Engineer: The target is an immunoglobulin-like domain-containing protein from Faecalicoccus pleomorphus: MEVINASPIMNAEDKTLTVGDTFDTMEGVSATDKEDGDLTDTIQITENTGDISKVGKYTVVYEVKDSDGIRVVQMIFVIVEEKQTDADDVAKPEDDL

The starting antibody Fv, numbered sequentially along each chain (H: heavy, L: light), is: VH: QVQLVQSGAEVKKPGSSVKVSCKASGGSSSTNLFSWVRQAPGQGLEWMGWINLVSDKTNYAQKFQGRVIITADESSNTAYMELNSLKSEDTAVYYCAKPGPPPDGGFGGAADYGLDIWGQGTMVTVSS VL: DIVLTQTPLSLPVSLGDQASISCRSSQSLVYSGGNTGLHWYLQKPGQSPKLLIYKVSNRASGVPDRFSGSGSGTDFTLKISRVEAEDLGVYFCSQVTRSFRYTFGAGTKLELK

The predicted pose of the binder on its target:
Amino acid sequence: MEVINASPIMNAEDKTLTVGDTFDTMEGVSATDKEDGDLTDTIQITENTGDISKVGKYTVVYEVKDSDGIRVVQMIFVIVEEKQTDADDVAKPEDDL
Amino acid sequence: QVQLVQSGAEVKKPGSSVKVSCKASGGSSSTNLFSWVRQAPGQGLEWMGWINLVSDKTNYAQKFQGRVIITADESSNTAYMELNSLKSEDTAVYYCAKPGPPPDGGFGGAADYGLDIWGQGTMVTVSS
Amino acid sequence: DIVLTQTPLSLPVSLGDQASISCRSSQSLVYSGGNTGLHWYLQKPGQSPKLLIYKVSNRASGVPDRFSGSGSGTDFTLKISRVEAEDLGVYFCSQVTRSFRYTFGAGTKLELK
Repeated sequence: MEVINASPIMNAEDKTLTVGDTFDTMEGVSATDKEDGDLTDTIQITENTGDISKVGKYTVVYEVKDSDGIRVVQMIFVIVEEKQTDADDVAKPEDDL
Repeated sequence: QVQLVQSGAEVKKPGSSVKVSCKASGGSSSTNLFSWVRQAPGQGLEWMGWINLVSDKTNYAQKFQGRVIITADESSNTAYMELNSLKSEDTAVYYCAKPGPPPDGGFGGAADYGLDIWGQGTMVTVSS
Repeated sequence: DIVLTQTPLSLPVSLGDQASISCRSSQSLVYSGGNTGLHWYLQKPGQSPKLLIYKVSNRASGVPDRFSGSGSGTDFTLKISRVEAEDLGVYFCSQVTRSFRYTFGAGTKLELK
């Protein structure tokens, strides 16, 4: 039985991107532990097979361990959408000129 | 293979403005980010800023904030850089450059976005 | 902004020599997740810059294995094991931040003695 056994807390959120966007997989991603403090630097990406050039729904999986070896895994969805055209937005006045 | 073709050389007077264009063509697989980098004669490279062609989001180097305006026309796949209040020290070759997709596959981190596609450069001469 | 300091600024060589170029950053370039946005470019005379090394040590497509990059944290090195004539030009180190902000070193001119 472990004493003072707090698991790390990881923050990561789902993303929606447009085809061709630059994207930093660590943006908005952090980890903290009550005993170890900020663990963000030690986060590993254990699954990342997406493709920014293709429309689709992909996953990214993050993992962090604290100094006691307690491991937290979090998955996010990354949705890559096609570019939106002026026709899809309903014509603006300047688009009609 | 994506190519970047820039507008021709310009000669300008101090106090005026210049607008350089950069058209991407020849490929479907690149990022939406267009960077501008300048090089004064005999000097190094200086990043000025970028635009995301699709979202129109911009990011400017601090040195150029307030003088540079980067715009884009998604329909023509073209980015523009306008530099205002020109001085003689603005004499330089102005490059557009962009990152390709992450070279190792998957989604990238920022570290994957070196500038691997460069235009031919546009000489802007500011003469008094 | 992150400042990159290259040394030397001029590097005269004979063909066949080993060349070594240093780049030092004003702060650590290690990101969360362990990656480092330190890149090297070569600009040959009359040409646009060309990406040579990405992420410290990875050769871009078509770059010969006589080029190698190394380093971590704030100190980085580009080595050319045997300089050839096509290697002459100006080498720039560059970094990109997680907010996609770029800076460049001042450049190192590799030239014949």

Analyst: All structures here are computed, so every effect on binding is a prediction, not a measurement.

Engineer: What does H:N32P/H:G108V do to predicted engagement?

Analyst: It probably weakens it, so the parent stays. In CDR-H1, H:Asn32 hydrogen-bonds to the target's Val19, Gly20 and Asp21; proline, with no donor, only rests against Gly20. In CDR-H3, valine loses the backbone bond from H:Gly108 to target Thr25. Either loss could be responsible.

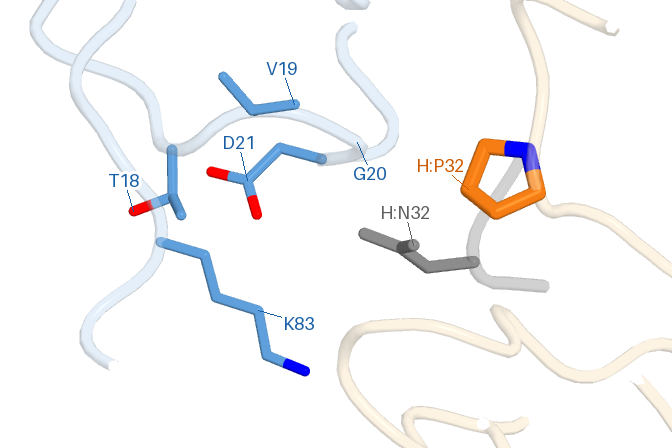
H:N32P near target Val19, Gly20 and Asp21, with the old side chain gray, the new one orange and the target blue. Each close-up shows one of several predicted models, with close polar atoms joined by dashes; the text counts only contacts that most of the models share.

Engineer: Does H:P99R/H:G106T show enhanced affinity over the parent?

Analyst: No, predicted affinity is diminished. In CDR-H3, H:Arg99 gains a salt bridge to target Asp24, but H:Thr106 lacks glycine's backbone bond to Gly50. The binder shifts, and H:Asn32 lets go of Val19 and Gly20. A new charge pair apparently cannot offset that rearrangement.

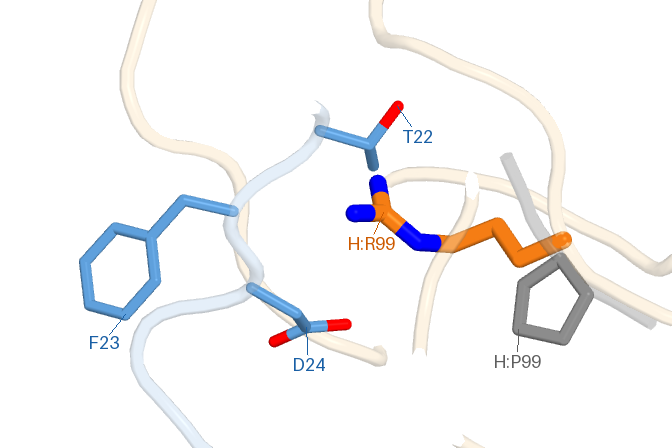
H:P99R near target Thr22, Phe23 and Asp24, with the parent laid onto the new pose.

Engineer: Does L:S32L/L:R98L give better affinity than the parent has?

Analyst: No, far poorer predicted affinity, with no reliable placement on the target. In the parent, L:Ser32 of CDR-L1 touches target Met26 and Thr40, while L:Arg98 of CDR-L3 pairs with Asp24 and bonds to Met26's backbone. Leucine can supply neither of arginine's polar links, which may explain the drop.

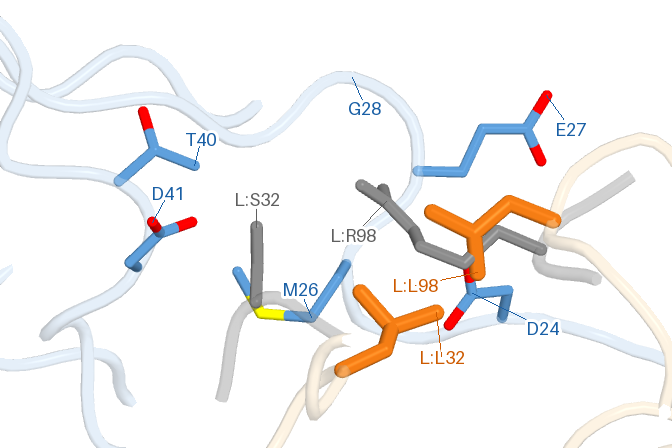
L:S32L/L:R98L laid onto the parent's pose, near target Asp24, Met26 and Thr40.

Engineer: Is the effect of H:G108S/L:F100Y positive, negative or null?

Analyst: Strongly negative for predicted affinity. H:Gly108 bonds to target Thr25, and L:Phe100 in CDR-L3 lies against Thr22 and Asp24. Each change adds a hydroxyl, but the variant's position is too uncertain to show which causes trouble.

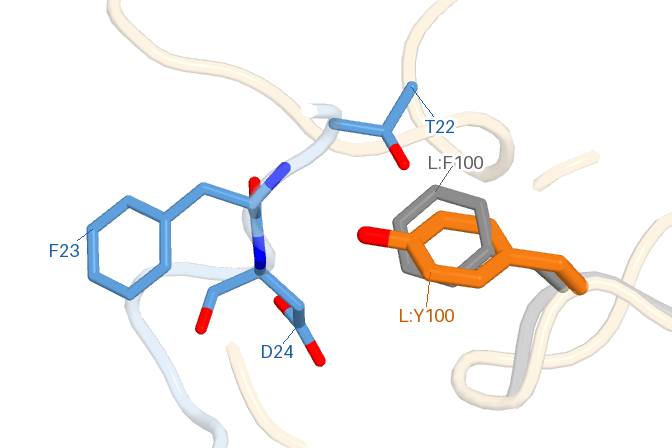
L:F100Y laid onto the parent's pose, near target Thr22, Phe23 and Asp24.

Engineer: What is the verdict on H:F107N/H:G109F: tighter, looser or the same?

Analyst: Much looser in the model, without a trustworthy pose. H:Phe107 in CDR-H3 nestles among the target's Leu17, Phe23, Ile52, Tyr58, Val60, Val78 and Val80. Small, polar asparagine is a poor match for that hydrophobic pocket. A ring replacing H:Gly109, which only skims the target, evidently does not compensate.

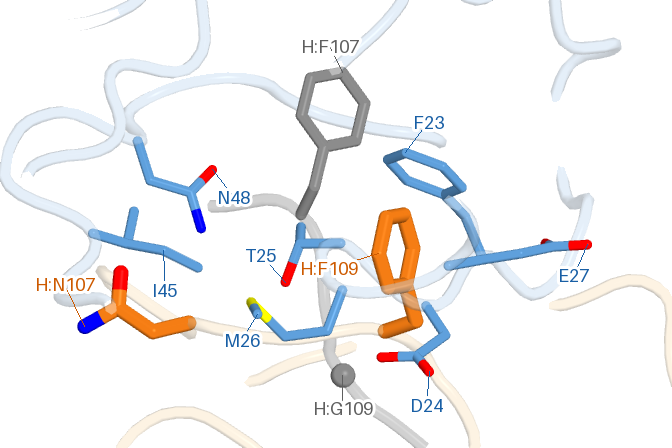
H:F107N/H:G109F laid onto the parent's pose, near target Phe23, Thr25 and Asn48.

Engineer: How should H:G108T/L:R98W affect engagement?

Analyst: Expect much weaker engagement; no convincing complex emerges. Tryptophan cannot reproduce the salt bridge from L:Arg98 to target Asp24, and branched threonine may disturb the backbone bond from H:108 to Thr25. Their effects cannot be separated.

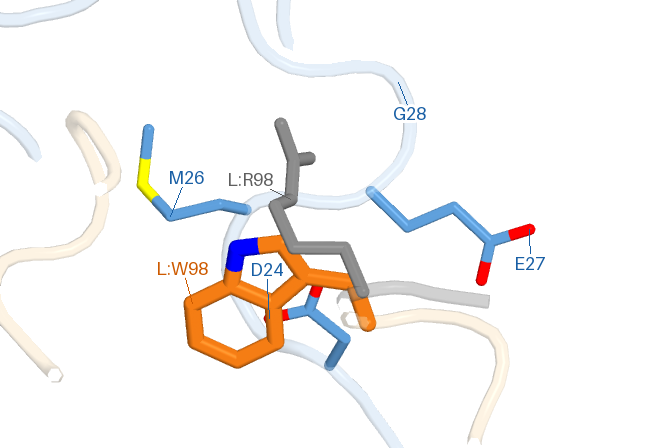
L:R98W laid onto the parent's pose, near target Asp24 and Met26.

Engineer: Is affinity enhanced with H:G109S/H:Y113Q?

Analyst: No, the prediction is diminished affinity and an uncertain pose. Both sit in CDR-H3, where H:Gly109 brushes target Phe23 through Thr25 and H:Tyr113 leans on Thr22. Glutamine gives up the flat aromatic face, and serine may restrict the loop.

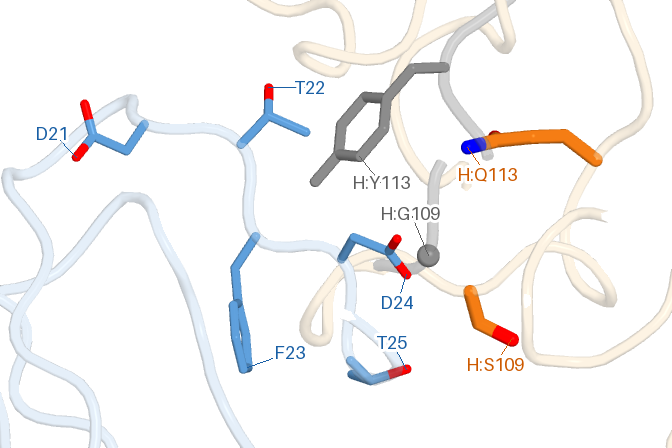
H:G109S/H:Y113Q beside the target stretch from Asp21 to Thr25.

Engineer: Does H:L33D/H:G106R give better affinity?

Analyst: Yes, better predicted affinity, and this becomes the parent. In CDR-H1, H:Asp33 keeps leucine's contact with target Thr22 and adds a hydrogen bond, suiting that polar residue. H:Arg106 only grazes Asn48 and Gly50, but neighboring H:Phe107 takes over the backbone bond to Gly50 and reaches Asp51. Either change could be helping.

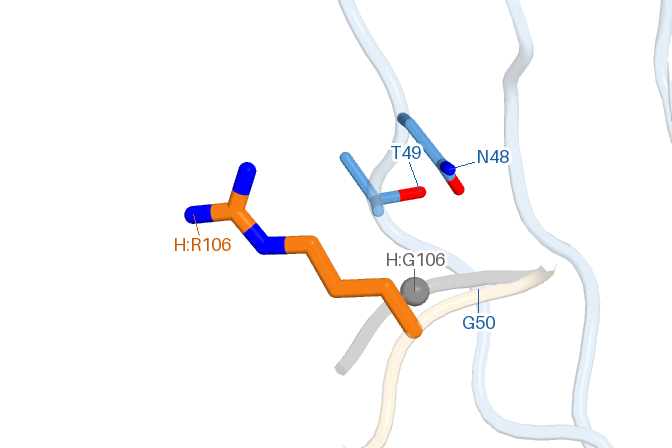
H:G106R near target Asn48, Thr49 and Gly50.

Engineer: Is H:N32R/H:Y113D positive, negative or null for affinity?

Analyst: Sharply negative, by prediction, with no dependable pose. H:Asn32 bonds to target Val19, Gly20, Asp21 and Lys83, a network arginine may be too long to keep. H:Tyr113 contacts Thr22 and bonds to Phe23's backbone; aspartate removes its ring and brings negative charge toward an acidic loop.

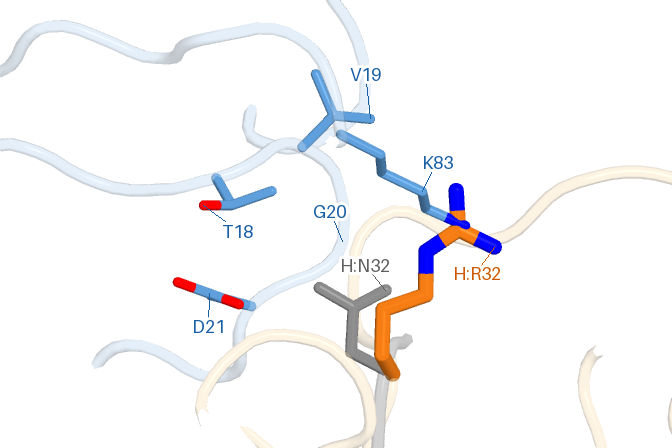
H:N32R laid onto the parent's pose, near target Gly20, Asp21 and Lys83.

Engineer: Tighter, looser or the same with H:G108I/H:A110Y?

Analyst: Modelled binding is far looser, and the placement is unreliable. H:Gly108 and H:Ala110 use their backbones to hold target Thr25 and Asp24, respectively. Two bulky side chains may keep CDR-H3 from approaching so closely.

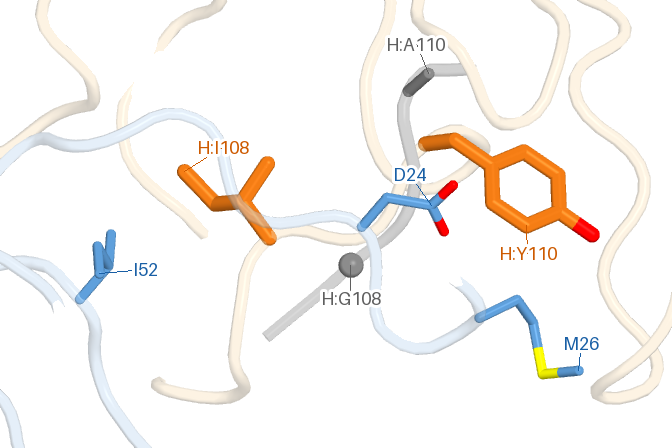
H:G108I/H:A110Y near target Asp24, Met26 and Ile52.

Engineer: What follows for engagement from H:R106D/H:F107K?

Analyst: Probably much weaker engagement, as the model finds no credible pose. Lysine would put a charge in the hydrophobic pocket that H:Phe107 fills, a likely penalty. Aspartate also reverses the charge at H:106, near target Asn48 and Gly50, and may contribute.

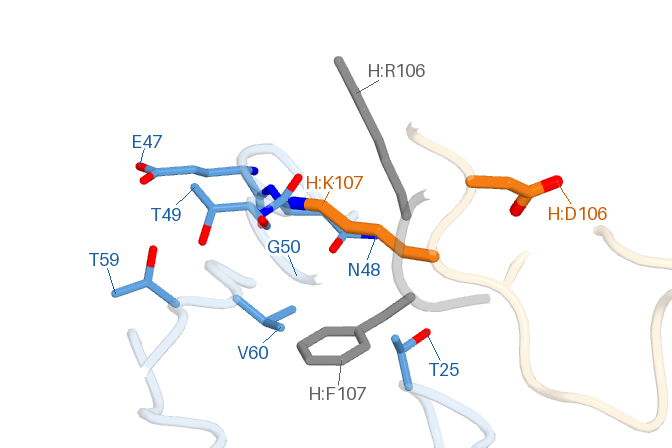
H:R106D/H:F107K laid onto the parent's pose, near target Asn48, Gly50 and Val60.

Engineer: Does the H:T31S/H:R106G variant have enhanced affinity?

Analyst: No, computed affinity is greatly diminished. Without threonine's methyl, H:31 in CDR-H1 hardly reaches target Thr22, while H:Gly106 just skims Gly50 and Ile52. The binder shifts, pulling H:Asn32 off Val19 and Gly20. The starting design also has H:Gly106, so the damage may depend on its partners.

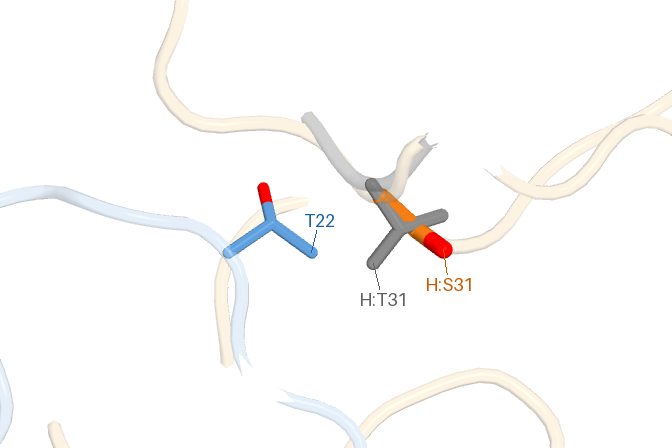
H:T31S near target Thr22, with the parent laid onto the new pose.

Engineer: Does H:G108P/H:G114R offer better affinity than the parent?

Analyst: Yes, far better predicted affinity, making it the new parent. H:Pro108 keeps the backbone bond to target Thr25 and adds packing against Phe23 and Ile52. Its ring may set the loop in a suitable shape, as serine, threonine, valine and isoleucine might not. H:114, also in CDR-H3, has no lasting target contact before or after, though arginine could help indirectly. In CDR-H2, H:Trp50 and H:Asn52 gain contacts with Thr22, while H:Thr31 and H:Asn32 lose some of their hold.

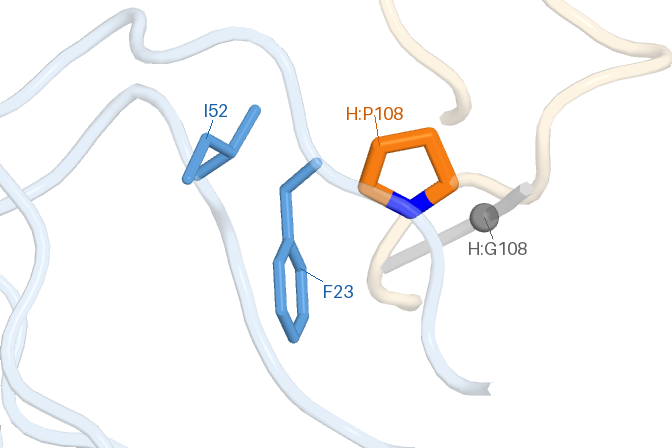
H:G108P near target Phe23 and Ile52.

Engineer: Which way does H:D33T/H:N52Y move affinity, if at all?

Analyst: The predicted effect is strongly negative. H:Asp33 and H:Asn52 both hydrogen-bond to target Thr22, and H:Asn52 also bonds to Gly20's backbone. Their replacements lose these bonds and scarcely meet Thr22, and H:Trp50 loses its contact too. Length and geometry seem to matter, since both newcomers carry hydroxyls.

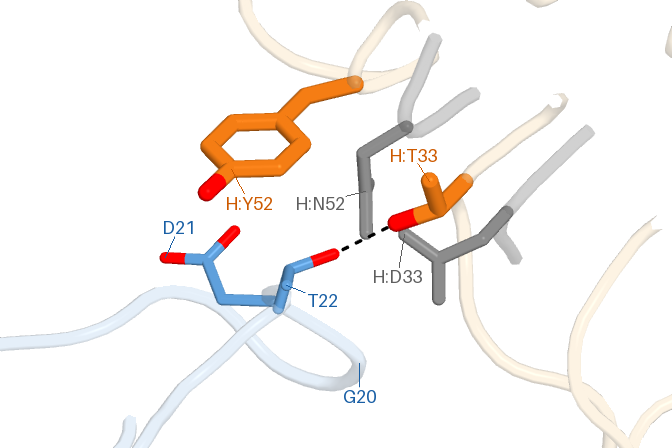
H:D33T/H:N52Y near target Gly20, Asp21 and Thr22.

Engineer: And the verdict on H:L53T/L:F100I?

Analyst: Tighter, by prediction, so both changes stay. In CDR-H2, H:Leu53 has no persistent target contact, and threonine only brushes Lys83. L:Ile100 keeps phenylalanine's contact with Asp24 but gives up Thr22 and Phe23. Meanwhile H:Asn52 and H:Ser55 engage Asp21, and H:Tyr113 settles against Phe23. The gain may come from these neighbors; the changed residues' own contacts do not explain it.

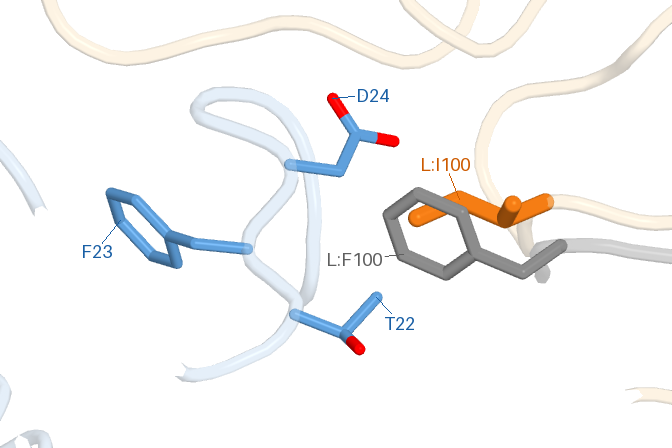
L:F100I near target Thr22, Phe23 and Asp24.

Engineer: Which design is best overall?

Analyst: The one carrying H:L33D/H:L53T/H:G106R/H:G108P/H:G114R/L:F100I. It is predicted to bind far better than the start, with a confidently modelled interface: VH: QVQLVQSGAEVKKPGSSVKVSCKASGGSSSTNDFSWVRQAPGQGLEWMGWINTVSDKTNYAQKFQGRVIITADESSNTAYMELNSLKSEDTAVYYCAKPGPPPDGRFPGAADYRLDIWGQGTMVTVSS VL: DIVLTQTPLSLPVSLGDQASISCRSSQSLVYSGGNTGLHWYLQKPGQSPKLLIYKVSNRASGVPDRFSGSGSGTDFTLKISRVEAEDLGVYFCSQVTRSIRYTFGAGTKLELK

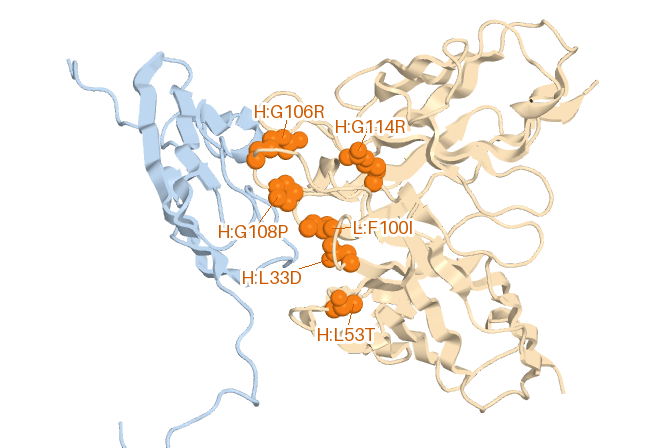
The final complex, with the target pale blue, the binder pale orange and side chains that differ from the start as orange spheres.

Engineer: What does this target want from a binder?

Analyst: The predictions favor a hydrophobic anchor surrounded by close hydrogen bonds. H:Phe107 fills the pocket of target Phe23, Ile52, Tyr58, Val60, Val78 and Val80. Beside it, H:Arg106, H:Pro108 and small H:Ala110 make backbone bonds to Gly50, Thr25 and Asp24.

The target's Gly20 to Thr22 stretch suits short polar side chains at H:Asn32, H:Asp33, H:Asn52 and H:Ser55, with aromatic packing from H:Trp50 and H:Tyr113. At the edges, L:Ile100 touches Asp24, L:Arg98 now pairs with Asp41, and framework H:Glu74 pairs with Lys83.

The predictions argue against polar or charged residues at H:107, branched ones at H:108, bulk at H:110, and replacing H:Asn32, H:Asn52, H:Tyr113 or L:Arg98. Every round pairs two changes, so each preference for a single position remains an inference.